Designing a minibinder for a DUF1801 protein

The target, a DUF1801 domain-containing protein from a Saprospiraceae bacterium (possibly just one domain): MAMKSVPATIEDYLNPLPDLVRMRMQQVAHTILEVCPEAQPTIQYGMPTFIWKGKVLIHYAAYKKHLGIYPVPTSGTDLVDLFKGYKTSGKGTIQFPLAENLPVELLREIIRYRMDLIQSKSNS

The starting binder, a 63-residue minibinder: MSKKKREALAIVEDIIRRFKEKGDPEAAKQFYLLYDVVEEAEDEDIDDLIESFKEEGIQALNN

The two are predicted to dock like this:
């Protein structure tokens, strides 16, 4: 039996996933690239990650019953009001249940928030 | 929580502590998400997570 290893690419991470889960993860990547076409895919901490302007834009990972999306705000923005109905950790994670369709519009808002934050730090 | 998860969390805490000791608390914040990653993981995936935390954490500390 081959030894397991940390995936080197997002494709390597996605390949062993069940079809539905892989499609949802691909949908996350498509949404990221729609909003932020210059984001670059990589693996960090064993999970799919997009980097923009040298900073983490979004990490996303597949778990048994949900996808994890991070980092998301915990306070200080109206965006947090849109997290109602989703489980959040209070440490910067939001969970998107696999039993439900991916909330693409919410994901777009998270990506825009992340881009604004990264841009403001670059201009400071 | 399982013994493997406690081991993984100890690594996360060590990485966070070492960044704070370097005087880079902003970089340490990037690792808070790893608490959630460990909490949500299945036990069969923990060994791979531990490997990735050690590799990526060491890499980040050495930058």
């Amino acid at each position: 039996m081959a030894m397991k290893s940390v995936p080197a690419t997002i494709e390597d991470y996605l390949n062993p996933l069940p079809d539905l889960v892989r499609m949802r993860m691909q949908q996350v990547a498509h949404t990221i690239l729609e909003v932020c076409p210059e984001a670059q895919p990589t693996i960090q901490y064993g999970m799919p990650t997009f980097i923009w302007k040298g900073k983490v834009l979004i990490h996303y990972a597949a778990y048994k019953k949900h996808l994890g999306i991070y980092p998301v705000p915990t306070s200080g923005t109206d965006l947090v009001d849109l997290f109602k109905g989703y489980k959040t950790s209070g440490k910067g994670t939001i969970q998107f249940p696999l039993a439900e369709n991916l909330p693409v519009e919410l994901l777009r808002e998270i990506i825009r928030y992340r881009m604004d934050l990264i841009q403001s730090k670059s201009n400071s | 929580m399982s013994k493997k998860k406690r081991e993984a969390l100890a690594i996360v805490e060590d990485i966070i502590r070492r960044f704070k000791e370097k005087g880079d608390p902003e970089a340490a914040k990037q690792f808070y998400l790893l608490y959630d990653v460990v909490e949500e993981a299945e036990d069969e995936d923990i060994d791979d997570l531990i490997e990735s935390f050690k590799e990526e954490g060491i890499q980040a500390l050495n930058n």

The site spans the target's N-terminal stretch (A2 to V6), loop residues Y45, G46, Y63, S89, K91 and T93, strand residues Q44, M47, H59, H66, Y70 and Q95, and helical K121. Structures and binding changes alike are computed, not measured. Each step mutates the binder and compares it with the baseline, the best design so far. The starting binder has no reliable pose, so its residues have no known partners.

1. Take L34→D + S52→A, in binder helices 2 and 3. Is this variant predicted to outperform the baseline? Result: No, it underperforms in the model and is dropped. Its pose is uncertain too, so contacts offer no explanation.

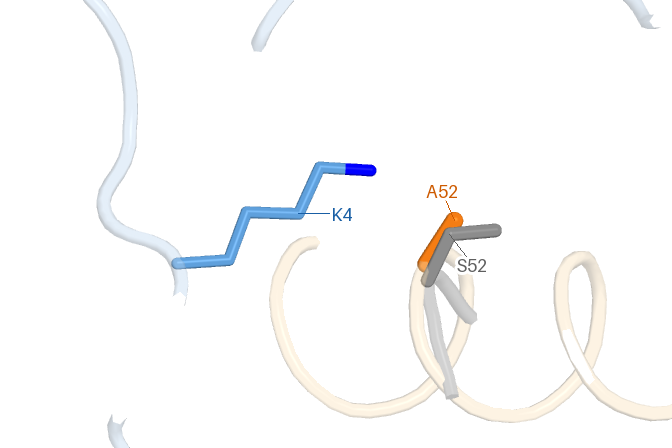
S52→A near target K4, with the old binder laid onto the new pose, the old side chain gray, the new one orange and target residues blue. The close-ups each come from a single predicted structure, whose polar contacts are dashed; the text follows the consensus of the predictions, so the two can differ.

2. Is D45→W + E56→I, replacing two acids in helix 3 with hydrophobic residues, expected to bind worse? Result: Yes, worse by prediction. The added hydrophobic surface brings no dependable pose, and we keep the baseline.

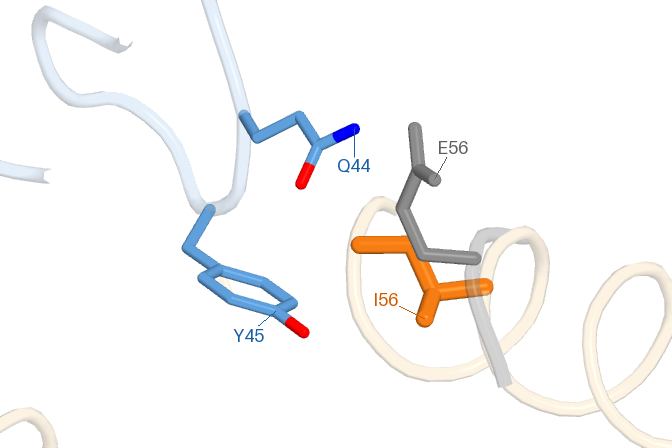
E56→I near target Q44 and Y45, with the old binder laid onto the new pose.

3. How does L33→E + A41→S, making helix 2 and the following loop more polar, affect predicted affinity? Result: There is no discernible effect. The placement stays unresolved, and neither mutation is kept.

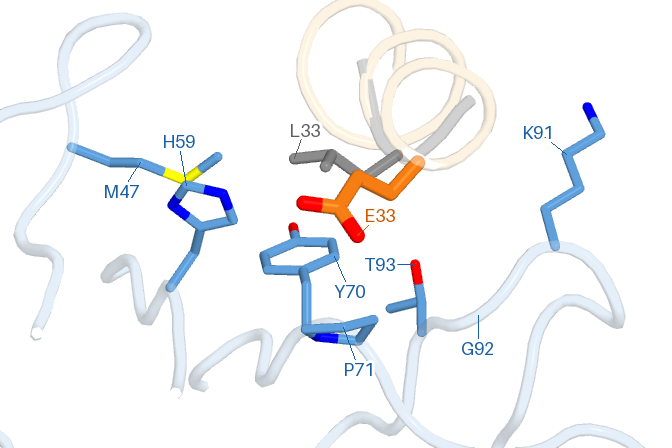
L33→E with target M47, H59, Y70 and their neighbors.

4. Is Y32→E + E42→D, adding an acid to helix 2 and shortening one in the loop, likely to make the binder stickier? Result: No, predicted binding is unchanged. We still have no trustworthy pose, and the baseline stays.

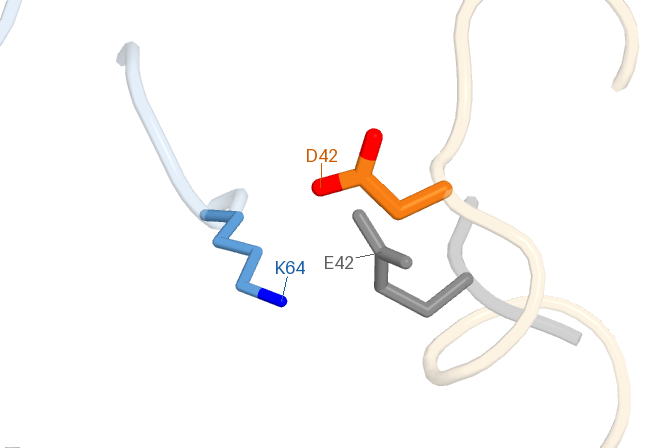
E42→D near target K64.

5. Does L33→K + E56→M, putting a positive charge on helix 2 and removing a negative one from helix 3, beat the baseline in the model? Result: No, it is predicted to underperform and is set aside. Without a settled pose, we cannot say why.

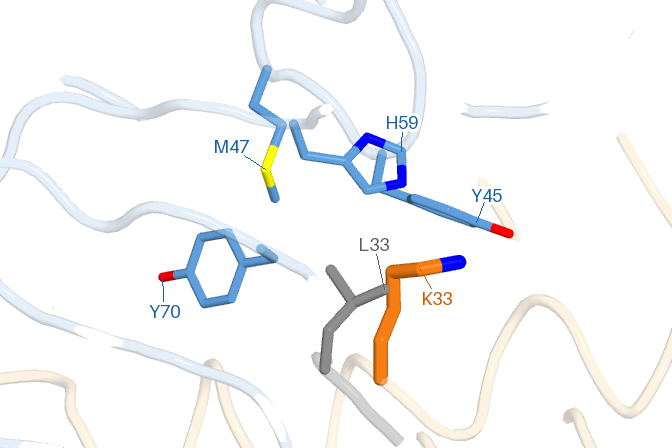
L33→K with target Y45, M47, H59 and Y70.

6. Is S52→A + E56→A, trimming two polar side chains in helix 3, going to weaken modelled binding? Result: Yes, it is predicted to bind worse and is discarded. Alanine generally suits a helix, but no reliable interface emerges.

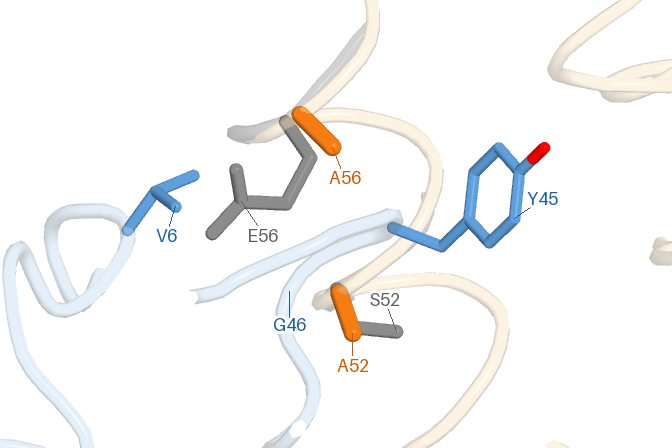
S52→A + E56→A near target V6, Y45 and G46, with the old binder laid onto the new pose.

7. What does F31→M + L49→Y, exchanging large side chains in helices 2 and 3, do to computed affinity? Result: Nothing discernible, so the baseline stands. Binder M31 does rest against target Y45, and binder Y49 against target G46, but acquiring contacts need not mean a predicted gain.

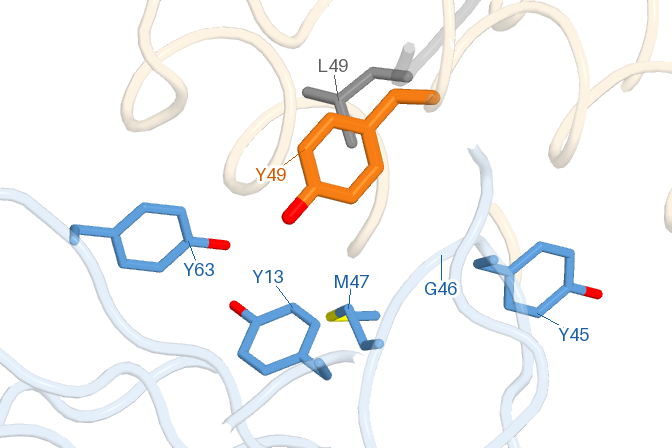
L49→Y with target Y45, G46, M47 and their neighbors.

8. Is D36→L + E40→M, turning two acids on helix 2 hydrophobic, likely to make the binder stickier? Result: No, it is predicted to be about as sticky. The pose remains doubtful, and neither mutation goes forward.

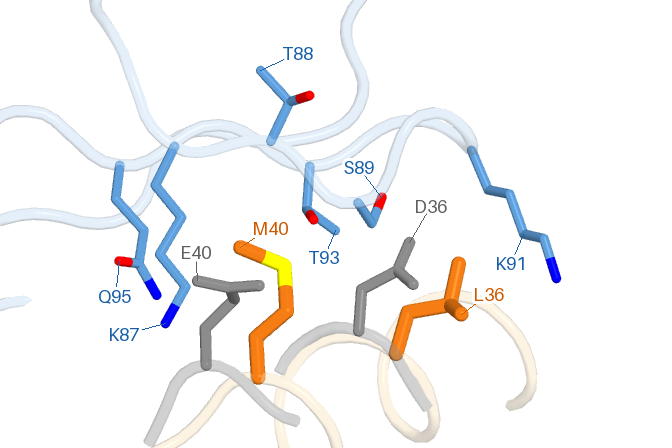
D36→L + E40→M near target S89, K91, T93 and Q95, with the old binder laid onto the new pose.

9. Is D48→V + F53→W, removing a charge and enlarging an aromatic ring in helix 3, predicted to outperform the baseline? Result: Yes, by a large margin, and it becomes the baseline. Binder V48 nestles against target M3, K4, S5 and V6, while binder W53 lies against target Y45 and hydrogen-bonds to its backbone. Valine plausibly suits that partly hydrophobic stretch better than aspartate, and tryptophan has a ring NH that phenylalanine lacks. The two arrive together, so neither gets sole credit.

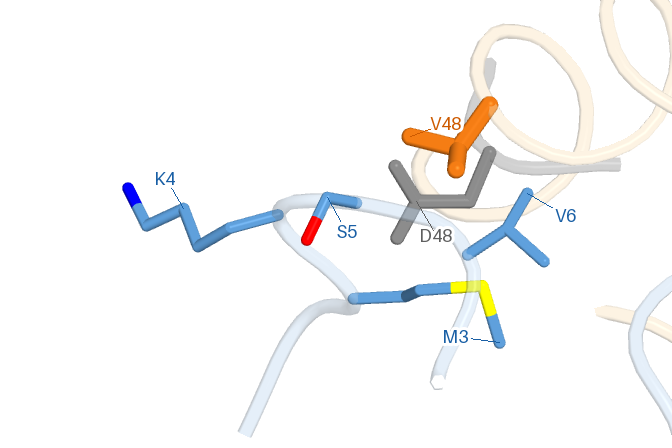
D48→V with target M3, K4, S5 and V6.

10. Binder L34 in helix 2 packs against target Y45, while binder K54 in helix 3 has no lasting partner. Is L34→N + K54→R expected to bind worse? Result: Yes, far worse in the model, and it is rejected. N34 only grazes Y45, and R54 finds no partner. Binder L33 also loses target M47 and H59. New hydrogen bonds, from binder D36 to target S89 and binder E40 to target H66, do not compensate. Lost hydrophobic packing around Y45 is the likely cause.

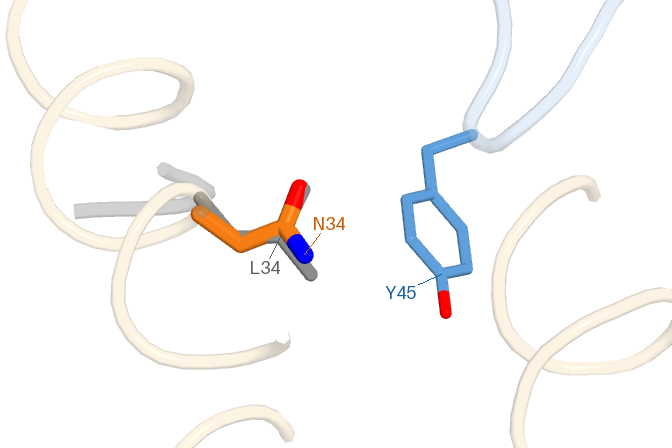
L34→N with target Y45.

11. Binder F19 in helix 1 makes no consistent target contact, and binder S52 touches target V6. How does F19→L + S52→A affect predicted affinity? Result: It increases, and both mutations join the baseline. L19 stays off the interface, and A52 still meets V6, where a methyl group may fit better than a hydroxyl. Binder V37 reaches target M47, and the two hydrogen bonds from step 10 reappear, though a couple of packing contacts go. S52→A also featured in two losing steps, with other partners and no reliable pose, so its own contribution is uncertain.

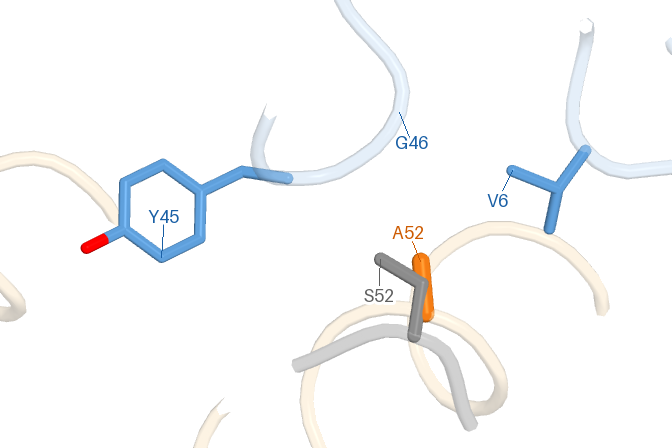
S52→A with target V6, Y45 and G46.

12. Binder F31 leans on target Y45, and binder L49 touches target M3 and G46. Is F31→Y + L49→V likely to make the binder stickier? Result: No, it is predicted to be much less sticky, and the baseline holds. Y31 still meets Y45, but V49 retains only M3. Valine may be too short to reach G46 and is less comfortable in a helix, although the new hydroxyl at 31 could also cost something.

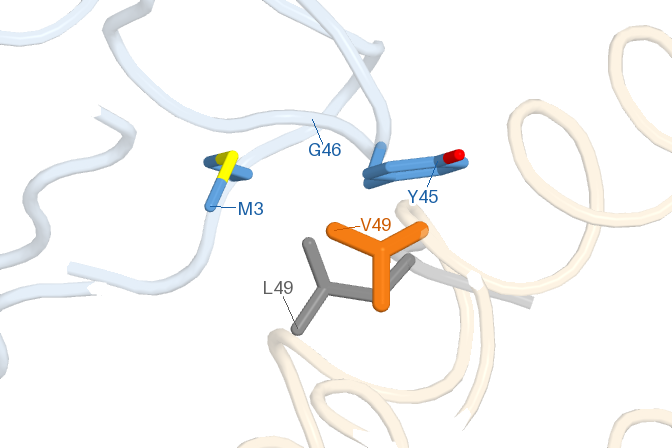
L49→V with target M3, Y45 and G46.

13. Binder L33 sits among target Y45, M47, H59 and Y70, and binder W53 both packs against Y45 and bonds to its backbone. Is L33→W + W53→Y predicted to outperform the baseline? Result: No, it underperforms in the model and is not kept. W33 adds target P71 and G92, plus a backbone hydrogen bond with target K91. However, Y53 keeps only the packing, binder E56 loses its own bond to the Y45 backbone, and binder L49 loses G46. The extra contacts apparently cannot repay a looser hold on this loop.

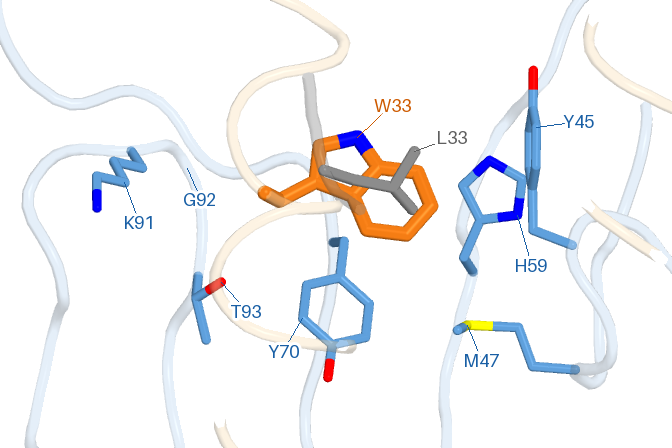
L33→W with target Y45, M47, H59, Y70 and K91 to T93.

14. Binder E40 lies against target Y63 and H66 and hydrogen-bonds to H66 and Y70, while binder L49 touches target M3 and G46. Is E40→I + L49→M expected to bind worse? Result: Yes, far worse by prediction, so we discard it. I40 keeps only Y63, and M49 only M3. Isoleucine cannot replace glutamate's hydrogen bonds, and G46 is lost again; either could explain the drop.

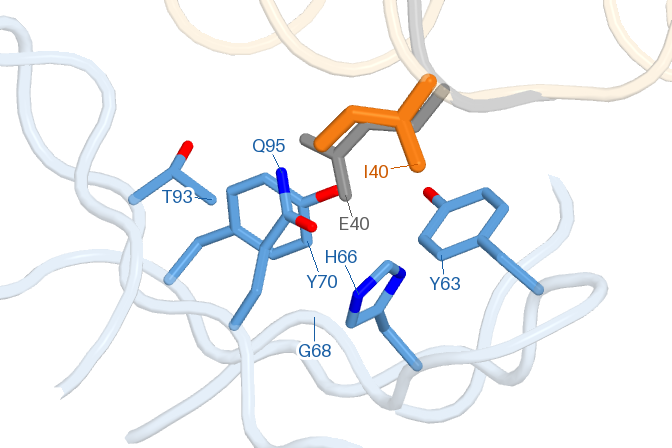
E40→I with target Y63, H66, Y70 and Q95.

15. Binder Y32 in helix 2 and I58 in helix 3 have no stable partners, and loop residue E42 just brushes target K64. What does Y32→S + E42→T + I58→D do to computed affinity? Result: It increases, and all three enter the baseline. None of the new residues holds a target contact, and binder L33 and V37 lose target M47, so contacts do not explain the gain. More polar residues away from the interface might favor the fold or pose.

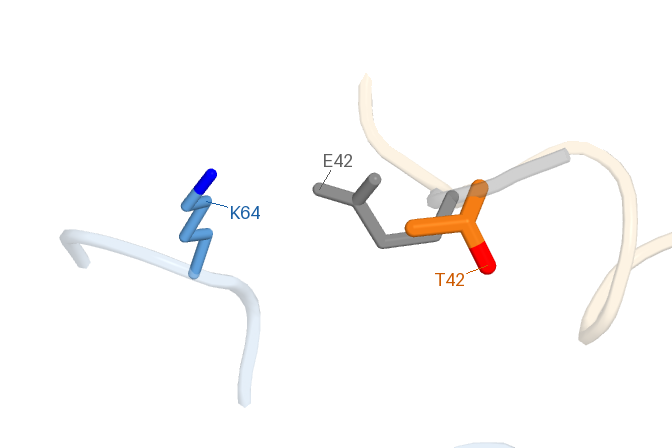
E42→T near target K64.

16. Binder L49 touches target M3 and G46, and binder E56 lies along target Q44 and Y45, bonding to the Y45 backbone. Is L49→T + E56→T likely to make the binder stickier? Result: No, predicted binding is far weaker, and the baseline remains. The model can no longer place the binder reliably. Two short, β-branched threonines probably fall short of the target loop and may unsettle helix 3.

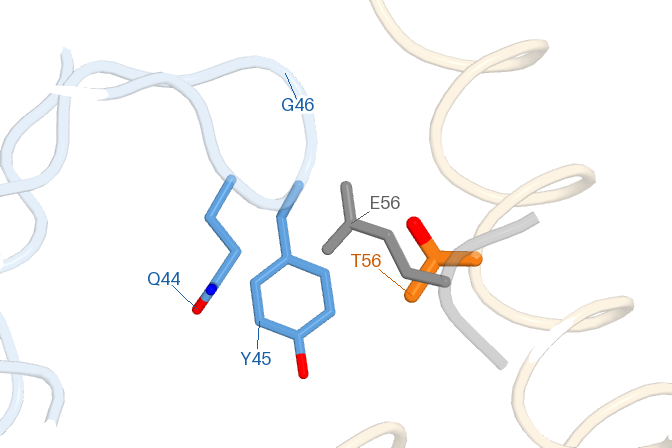
E56→T with target Q44, Y45 and G46.

The best design comes from step 15 and carries F19→L + Y32→S + E42→T + D48→V + S52→A + F53→W + I58→D. It has a confidently modelled interface and is predicted to bind far better than the start.

Its sequence: MSKKKREALAIVEDIIRRLKEKGDPEAAKQFSLLYDVVEEATDEDIDVLIEAWKEEGDQALNN

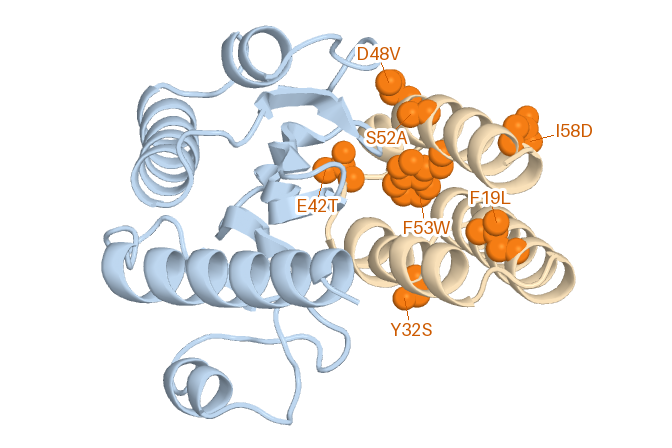
The final complex, with the target pale blue, the binder pale orange and side chains that differ from the start as orange spheres.

So what does this target want? The predictions favor a binder that surrounds target Y45. Hydrophobic F31, L33 and L34 on helix 2 pack against it, while W53 and E56 on helix 3 add both packing and hydrogen bonds to its backbone. Along the target's N-terminal stretch, they favor compact nonpolar residues at binder 48 and 52, with leucine at 49 bridging target M3 and G46. Binder D45 adds a hydrogen bond to the M3 backbone.

Across the strands, binder L33 packs on target H59 and Y70, and V37 on Y70. The surrounding contacts use acids: binder E40 bonds to target H66 and Q95, D36 to S89 and T93, and E26, never varied, forms a salt bridge with K121.

The predictions argue against a polar residue at binder 34, a hydrophobic one at 40, tyrosine at 53, and valine, methionine or threonine at 49. Every variant replacing E56 also fares worse. Because all these mutations come with companions, each warning is an inference, but together they favor preserving the hold on target Y45 and G46 over simply adding contacts elsewhere.